# Antibody Fv edits against an Ensifer DUF6916 domain-containing protein

Target, a DUF6916 domain-containing protein from Ensifer (possibly a single domain): MELLTLQNFAGCVGQAFDLSLGESTVPLTLAEASPGTTQILPGMRRAPFSLVFRSSSAIVLPQQIYRLRNASLGALEIFLVPVARDKQGIVYQAVFN

Starting Fv, numbered sequentially along each chain: VH: QVQLQQSGSEMARPGASVKLPCKASGDSLDDFTIHWVKQRHGHGPEWIGNIQIGFDLINYAEKFKNKVTLTVDRSSRTVYMHLSRLTSEDSAVYYCTRTDFFGSLAYWGQGTSLTVSS VL: DILMTQTPLSLPVSLGDQASISCRSSQNRVVANQPNLLEWYLQRPGQSPKLLIYKASNRASGVPDRFSGSGSGTDFTLKISRVEAEDLGIYYCFQFGYNPYTFGGGTKLEIK

Modelled complex:
Amino acid sequence: MELLTLQNFAGCVGQAFDLSLGESTVPLTLAEASPGTTQILPGMRRAPFSLVFRSSSAIVLPQQIYRLRNASLGALEIFLVPVARDKQGIVYQAVFN
Amino acid sequence: QVQLQQSGSEMARPGASVKLPCKASGDSLDDFTIHWVKQRHGHGPEWIGNIQIGFDLINYAEKFKNKVTLTVDRSSRTVYMHLSRLTSEDSAVYYCTRTDFFGSLAYWGQGTSLTVSS
Amino acid sequence: DILMTQTPLSLPVSLGDQASISCRSSQNRVVANQPNLLEWYLQRPGQSPKLLIYKASNRASGVPDRFSGSGSGTDFTLKISRVEAEDLGIYYCFQFGYNPYTFGGGTKLEIK
């Protein structure tokens, strides 16, 4: 598996990432892609970053690894954590180190 | 406000099956992710698996995959943990615990003490 | 499976002492992303575990500010600045970055 970086996701801000739940899908939108607060140190394979995804579903998904599909990046497995709920739905974060 | 009600103790014979209830109170059941944790006397807790009720999303630790089945009865607001082919190794306290919004195990039942003996 | 190793196994203290408990994970896993999601729980005798710290350093609701968590990667620490009688019990760290989620073996905080 190639190592994904912030640059791979930055071009996909605003795009759909479809989360697979068995036979169903839940569309997420990539809302933000941001550099992390930790600089690259010896032994790290990439600069840290975080992603923010938004779902319009009212149901909160638990923190776990999910399979996502995006038109530009294809199929990915990402650990997501719910971090907020607002009028537009649920906000998830993915942290890459 | 959020409460998880478990039975206090259960007894079973080796080879039998048992169904442990975890009754949830509160608003939307569909938002609940219920985790189950095993704790043998004198040992640390051990994660068994979880169920996110709204999506019927179920995960098991591999160690428990052929021992445990999680189900929900929505009308009674009860999640059940089914344990099969019981042995003395299954004697333990079993907790159900519900995550808060952020996914932490913030709400715990009082635990069910299961004793498996002949 | 990720093994969570806690030290010490037993920590005798006098009331008012500072206490420090360590948790080390066996792996710093980077599969798709690696969340720094580690929690601390206190189990008092005869009770279910109670969440103290989430995301390594954030206090749960109602947890006194004498509890603090720190660390990242594979090494994490829980500190209690002034131990009170209600703090006695067994402390567990807990990781949920990868199935199976795993608890540490526990650290018993007890009166000297």
């Amino acid at each position: 598996m190639e190592l994904l970086t912030l640059q791979n996701f930055a071009g996909c801000v605003g795009q759909a990432f479809d989360l697979s739940l068995g036979e169903s899908t839940v569309p997420l939108t990539l809302a933000e892609a941001s550099p992390g607060t930790t600089q690259i140190l010896p032994g790290m394979r990439r600069a840290p970053f975080s992603l923010v995804f938004r779902s319009s579903s009212a149901i909160v998904l638990p923190q776990q690894i999910y399979r996502l599909r995006n038109a530009s990046l294809g199929a990915l497995e990402i650990f997501l954590v719910p971090v907020a709920r607002d009028k537009q739905g649920i906000v998830y974060q993915a942290v890459f180190n | 406000q959020v409460q998880l009600q478990q039975s206090g103790s259960e007894m079973a014979r080796p080879g039998a099956s048992v169904k442990l209830p975890c009754k949830a109170s509160g608003d939307s059941l569909d938002d609940f992710t219920i985790h189950w944790v095993k704790q043998r006397h004198g040992h640390g807790p051990e994660w068994i698996g979880n169920i996110q009720i709204g999506f019927d999303l179920i995960n098991y630790a591999e160690k428990f995959k052929n021992k445990v089945t999680l189900t929900v009865d929505r009308s009674s607001r009860t999640v059940y943990m089914h344990l099969s082919r019981l042995t003395s190794e299954d004697s333990a306290v079993y907790y159900c615990t519900r995550t808060d919004f952020f996914g932490s195990l913030a709400y715990w039942g009082q635990g069910t003490s299961l004793t498996v003996s002949s | 499976d990720i093994l969570m190793t806690q030290t010490p196994l037993s920590l005798p203290v006098s009331l008012g002492d500072q206490a420090s408990i360590s948790c080390r994970s066996s792996q710093n896993r980077v599969v798709a992303n690696q969340p720094n999601l580690l929690e601390w729980y206190l189990q008092r005798p005869g009770q279910s575990p109670k969440l103290l710290i989430y995301k390594a350093s954030n206090r749960a609701s109602g947890v006194p500010d004498r509890f603090s968590g720190s660390g990242s990667g594979t090494d994490f620490t829980l500190k209690i600045s002034r131990v009170e009688a209600e703090d006695l019990g067994i402390y567990y760290c807990f990781q949920f970055g990868y199935n199976p989620y795993t608890f540490g073996g526990g650290t018993k905080l007890e009166i000297k």

All structures and outcomes described here were predicted by computation, and none was measured experimentally.

## The CDR3 loops and their neighbours

In step 1, VH D30→R with VL F96→K weakened predicted binding, and the starting design remained the reference. VH D30 had grazed target I59, and VL F96 had rested against target Q63. The variant could not be placed reliably, so the effects of added positive charge and a lost ring could not be separated.

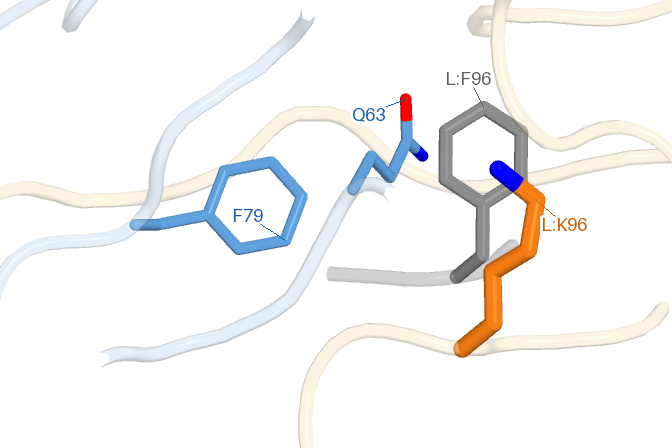
VL F96→K near target Q63 and F79, with the old side chain gray, the new one orange and target residues blue. Here and below, any dashes link polar atoms that lie close in one sampled model; the text goes by what most predictions agree on, which may be fewer bonds.

Step 2 paired VH F101→Y with VL A56→V and was expected to reduce affinity sharply. VH F101 had lain against target V60, P82, V83, A84, R85 and I90, whereas VL A56 had no stable contact. No dependable complex emerged, but this largely nonpolar patch may accommodate a tyrosine hydroxyl poorly.

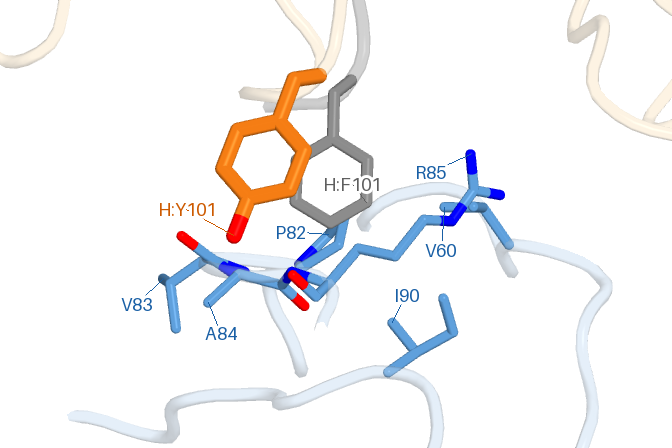
VH F101→Y, overlaid on the reference pose, with target V60, P82 to R85 and I90.

Step 3 combined VH F101→Y with VL A32→Y, and predicted binding was again much weaker. VL A32 had only brushed target R46, E77, I78 and F96, and the variant's placement was uncertain. The repeat cast suspicion on VH Y101, although a bulky ring at VL 32 could also have caused crowding.

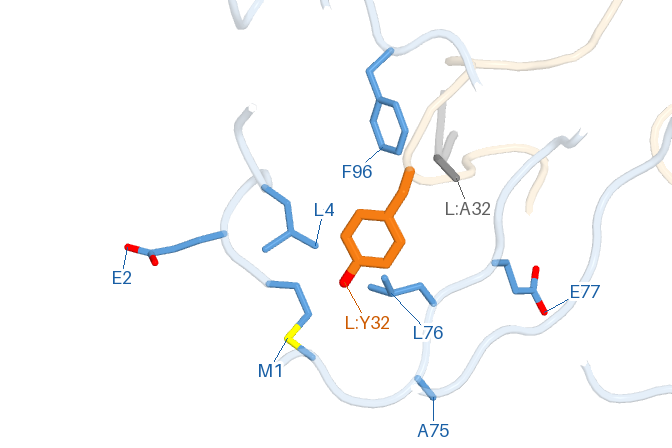
VL A32→Y with target residues including L4, E77 and F96.

VH F102→T, VL R29→Y and VL N33→F, in step 4, greatly lowered expected affinity. VH F102 had contacted target V83, while VL R29 had no steady partner. VL N33 had hydrogen-bonded to the backbone of target F79 and V95, which a phenyl side chain cannot do. That offered a plausible explanation, though there was no reliable pose to check it against.

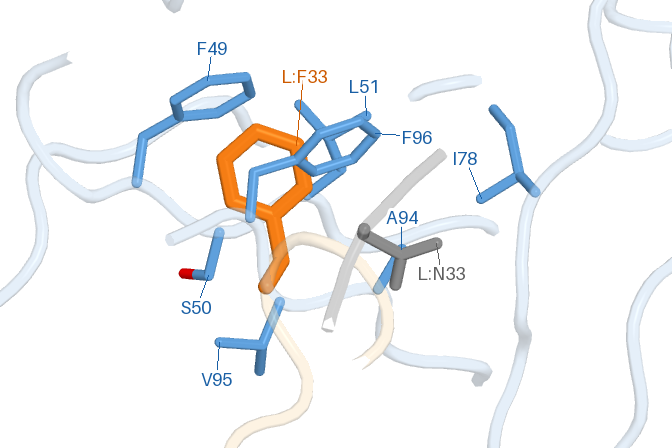
VL N33→F, overlaid on the reference pose, with target residues including I78, V95 and F96.

## Around target V60 and F79

Step 5 introduced VH F55→W, VH F101→W and VL P35→V, which were expected to enhance affinity and formed the new reference. VH W55 kept the contacts with target L21, V26, I59 and L61 and gained a hydrogen bond to the target V60 backbone, while VH Q52 lost its own. VH W101 retained target V60, P82 and R85, gave up the rest of its patch and bonded to the P82 backbone. VL V35 met target F79 as the proline had.

Elsewhere, VH F102 gained target Q63 and V81, VL R29 reached target I65, and VH T33 and L57 loosened from target P62. Tryptophan offers both a broad ring and an NH donor, which may suit hydrophobic surfaces with exposed backbone, but no edit could be credited alone.

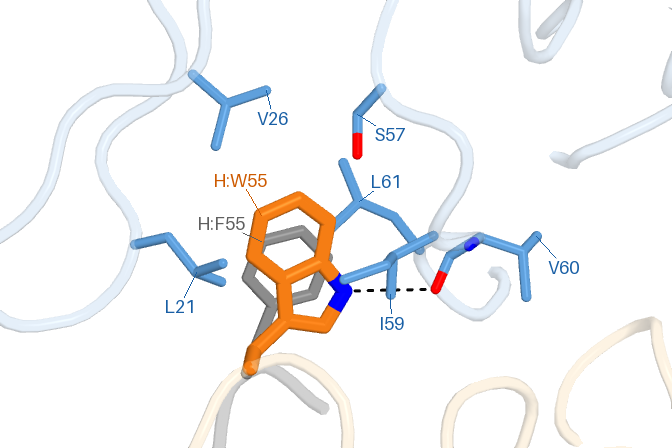
VH F55→W among target L21, V26, S57, I59, V60 and L61.

With VH W55→L, VL N33→S and VL V35→P in step 6, predicted binding became far weaker, and no trustworthy pose was found. Leucine probably covered less of the patch around target L21 and L61, and serine may have been too short to reach the backbone of target F79 and V95. The proline restored a starting residue that had contacted target F79.

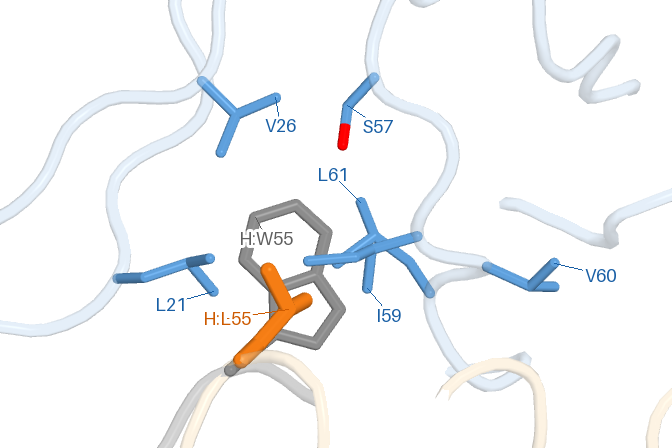
VH W55→L beside target L21, V26, S57, I59, V60 and L61.

## The interface rim and target P62 to I65

Step 7 brought VH I58→A, VH S104→P and VL V30→I; predicted binding was stronger, and all three were carried forward. VH 58 had no steady contact in either form, VH 104 lost a marginal one with target Q63, and VL 30 still skimmed target E77. VL Y98 replaced VL R29 against target I65, and VH W101 lost its bond to target P82. These contacts did not explain the gain.

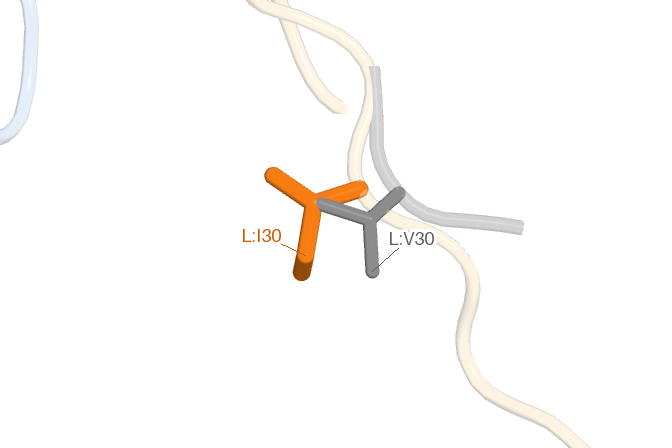
VL V30→I, with no target residue near enough to draw.

In step 8, VH T33→Y, VL V31→Y and VL Y101→G were expected to reduce affinity and were not kept. The Fv adopted a different pose, in which VL Y31 only grazed target I65 and E77, where valine had fitted closely. The faint contact of VH 33 moved from target P62 to V81, and VL 101 lost touch with target Q64. The new rings may have been too large for the previous arrangement.

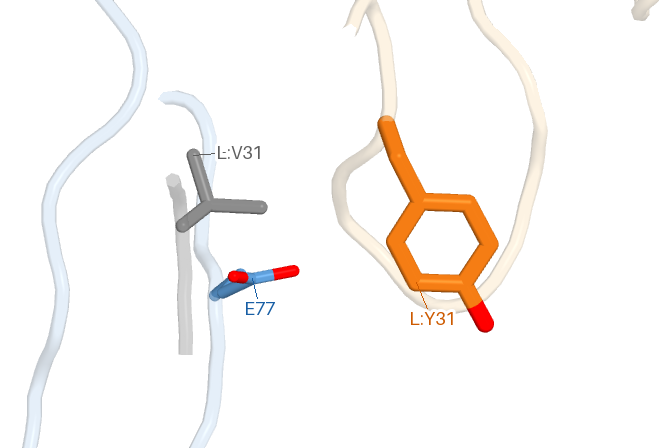
VL V31→Y near target E77, with the reference binder overlaid on the new pose.

VH T99→D and VH G103→N strengthened predicted binding in step 9 and entered the reference. VH D99 came just within reach of target P62, and VH 103 stayed marginal to target Q63. Between them, VH W101 gained a backbone-to-backbone hydrogen bond with target Q63, and VH F102 settled against the same residue. VL R29 regained target I65 from VL Y98, while VH Q52 lost target P62 and VH W55 lost target S57. The benefit may have been indirect, through the shape of the loop.

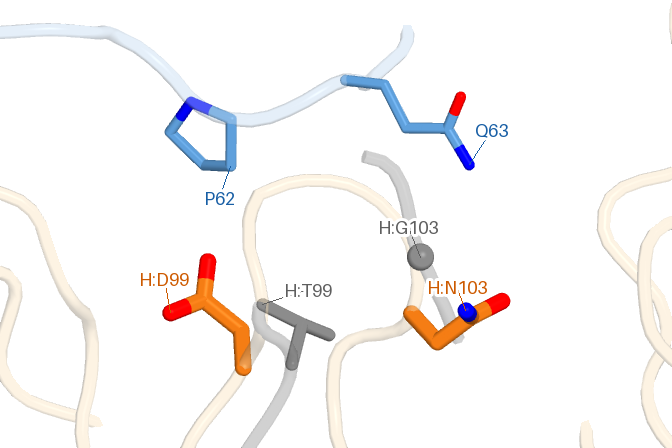
VH G103→N and VH T99→D beside target P62 and Q63.

## The VH aromatics and the VL face near target E77

Step 10 made VH W55→I, VH W101→L and VL F96→I, and expected affinity fell steeply. VH I55 barely reached target L21, I59 and L61 and made no bond to target V60. VH L101 only skimmed target V60 and P82, and the backbone bonds from VH 101 to target Q63 and from VL 96 to target Q64 disappeared. Hydrophobicity without aromatic bulk appeared insufficient.

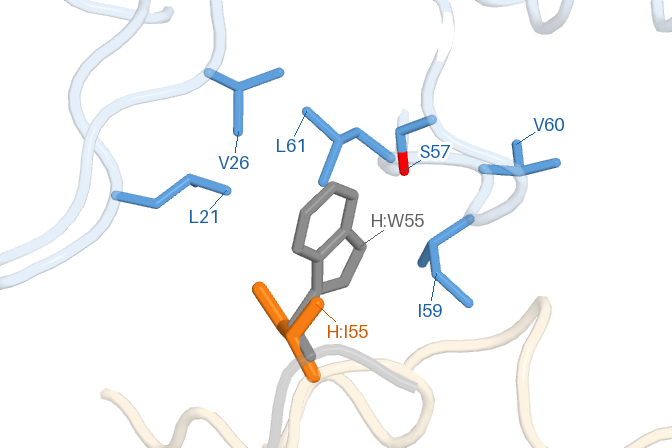
VH W55→I with target L21, V26, S57, I59, V60 and L61.

After VH G54→S and VL R29→L in step 11, predicted binding was much weaker. VH G54 had lain at the edge of target I59. VL R29 by now rested on target I65 and formed a salt bridge with target E77, which leucine cannot make. With no reliable pose, a need for glycine's flexibility also remained possible.

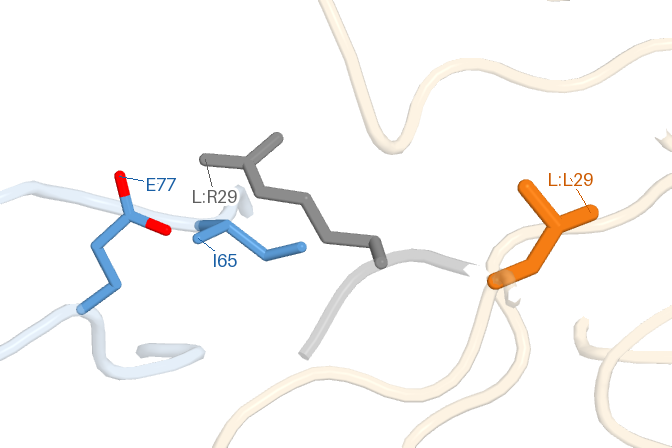
VL R29→L, overlaid on the reference pose, with target I65 and E77.

Step 12, VL R29→H with VL K55→G, was expected to reduce affinity greatly. VL H29 held neither target I65 nor E77, and VL G55 lost the lysine's hydrogen bond to target Q63 and its contact with target F79. VH W101 and F102 also lost interactions with target Q63, although VL F96 gained target F79. Both long, basic side chains may have helped seat the Fv.

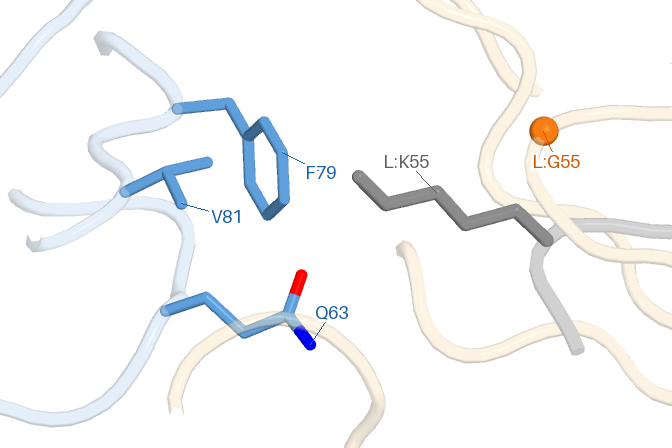
VL K55→G near target Q63, F79 and V81.

In step 13, VL R29→L, VL K55→R and VL G97→Y gave far weaker predicted binding and no dependable complex. Leucine again removed the charge facing target E77. Arginine kept the charge of VL K55, which had met target Q63 and F79, but altered its shape, while tyrosine added bulk where glycine had grazed target I65. Whether arginine alone would be tolerated remained unknown.

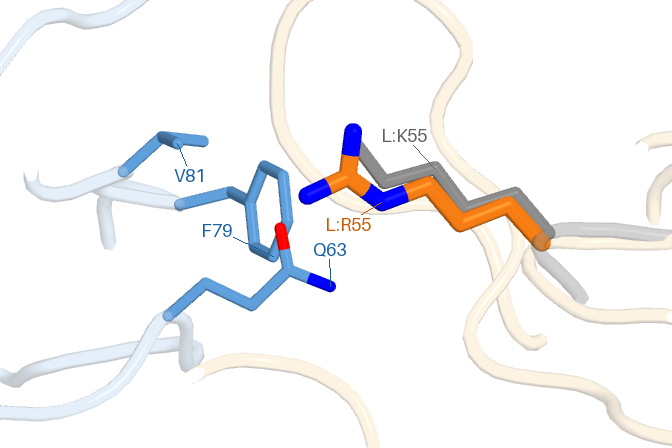
VL K55→R, overlaid on the reference pose, with target Q63, F79 and V81.

Step 14 combined VH D31→T, VH W55→S and VL V31→F, with a large drop in expected affinity. In a shifted pose, VH T31 lacked the aspartate's salt bridge to target R85. VH S55 still bonded to the target V60 backbone but kept only I59 of its hydrophobic partners, suggesting that the bond could not stand in for the ring. VL F31 added target F79 to its contacts, while VH L57 lost target L21 and G22.

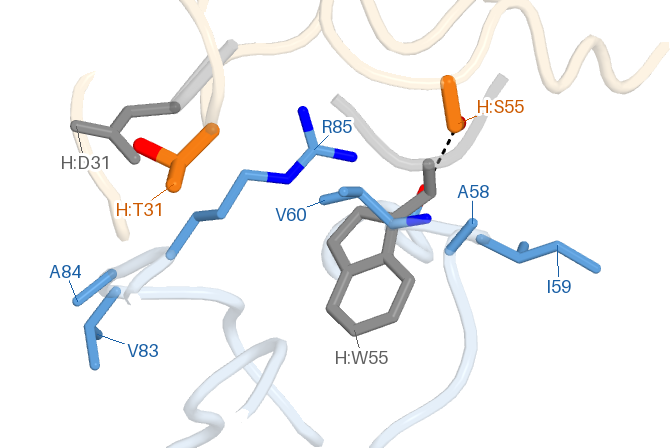
VH W55→S and VH D31→T near target A58 to V60 and V83 to R85, with the reference binder overlaid on the new pose.

VH F102→W and VL V35→T, in step 15, left predicted binding essentially unchanged, and the reference stood. VH W102 kept target Q63 and P82, trading contact with target V81 for a hydrogen bond to the P82 backbone. VL T35 kept target F79 but lost I65. The gain and losses may have cancelled.

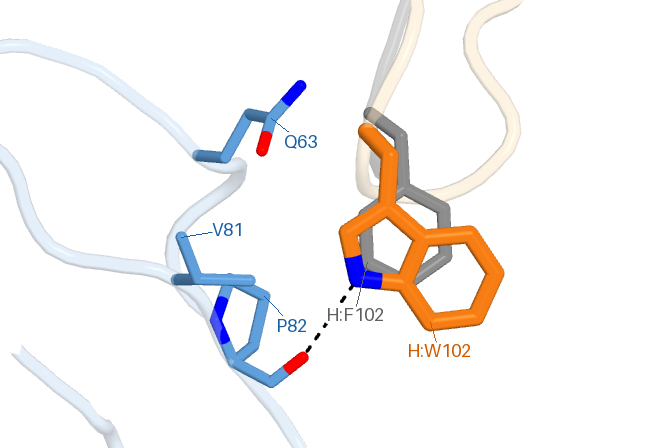
VH F102→W with target Q63, V81 and P82.

## The whole interface

The best design came from step 9, and its predicted binding was far stronger than that of the starting Fv. It carried VH F55→W, I58→A, T99→D, F101→W, G103→N and S104→P, with VL V30→I and P35→V.

Final Fv: VH: QVQLQQSGSEMARPGASVKLPCKASGDSLDDFTIHWVKQRHGHGPEWIGNIQIGWDLANYAEKFKNKVTLTVDRSSRTVYMHLSRLTSEDSAVYYCTRDDWFNPLAYWGQGTSLTVSS VL: DILMTQTPLSLPVSLGDQASISCRSSQNRIVANQVNLLEWYLQRPGQSPKLLIYKASNRASGVPDRFSGSGSGTDFTLKISRVEAEDLGIYYCFQFGYNPYTFGGGTKLEIK

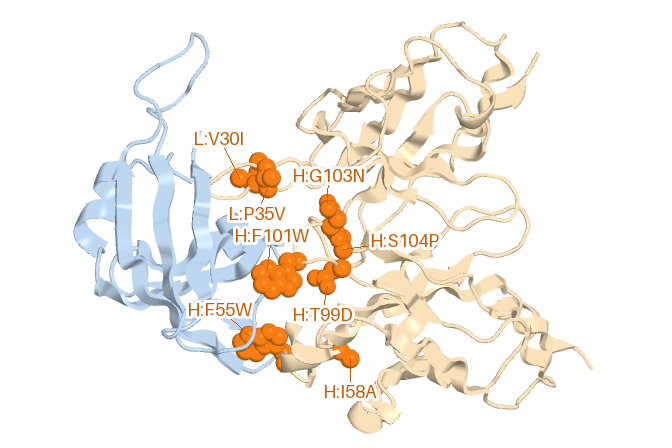
The final complex, with the target pale blue, the binder pale orange and side chains that differ from the start as orange spheres.

Because every step combined edits, preferences at single positions were inferred. On VH, the predictions favored tryptophan at 55, over target L21, V26, I59 and L61, and at 101, against target V60 and P82. They also favored aspartate at VH 31, opposite target R85, and accepted phenylalanine or tryptophan at VH 102, beside target Q63. On VL, they favored arginine at 29 for target E77, asparagine at 33 for the backbone of target F79 and V95, lysine at 55 for target Q63, and compact side chains at 31 and 35 near target I65.

The predictions disfavored combinations that shrank VH 55 or 101, placed tyrosine at VH 101, removed either salt bridge or put aromatic rings at VL 31 to 33.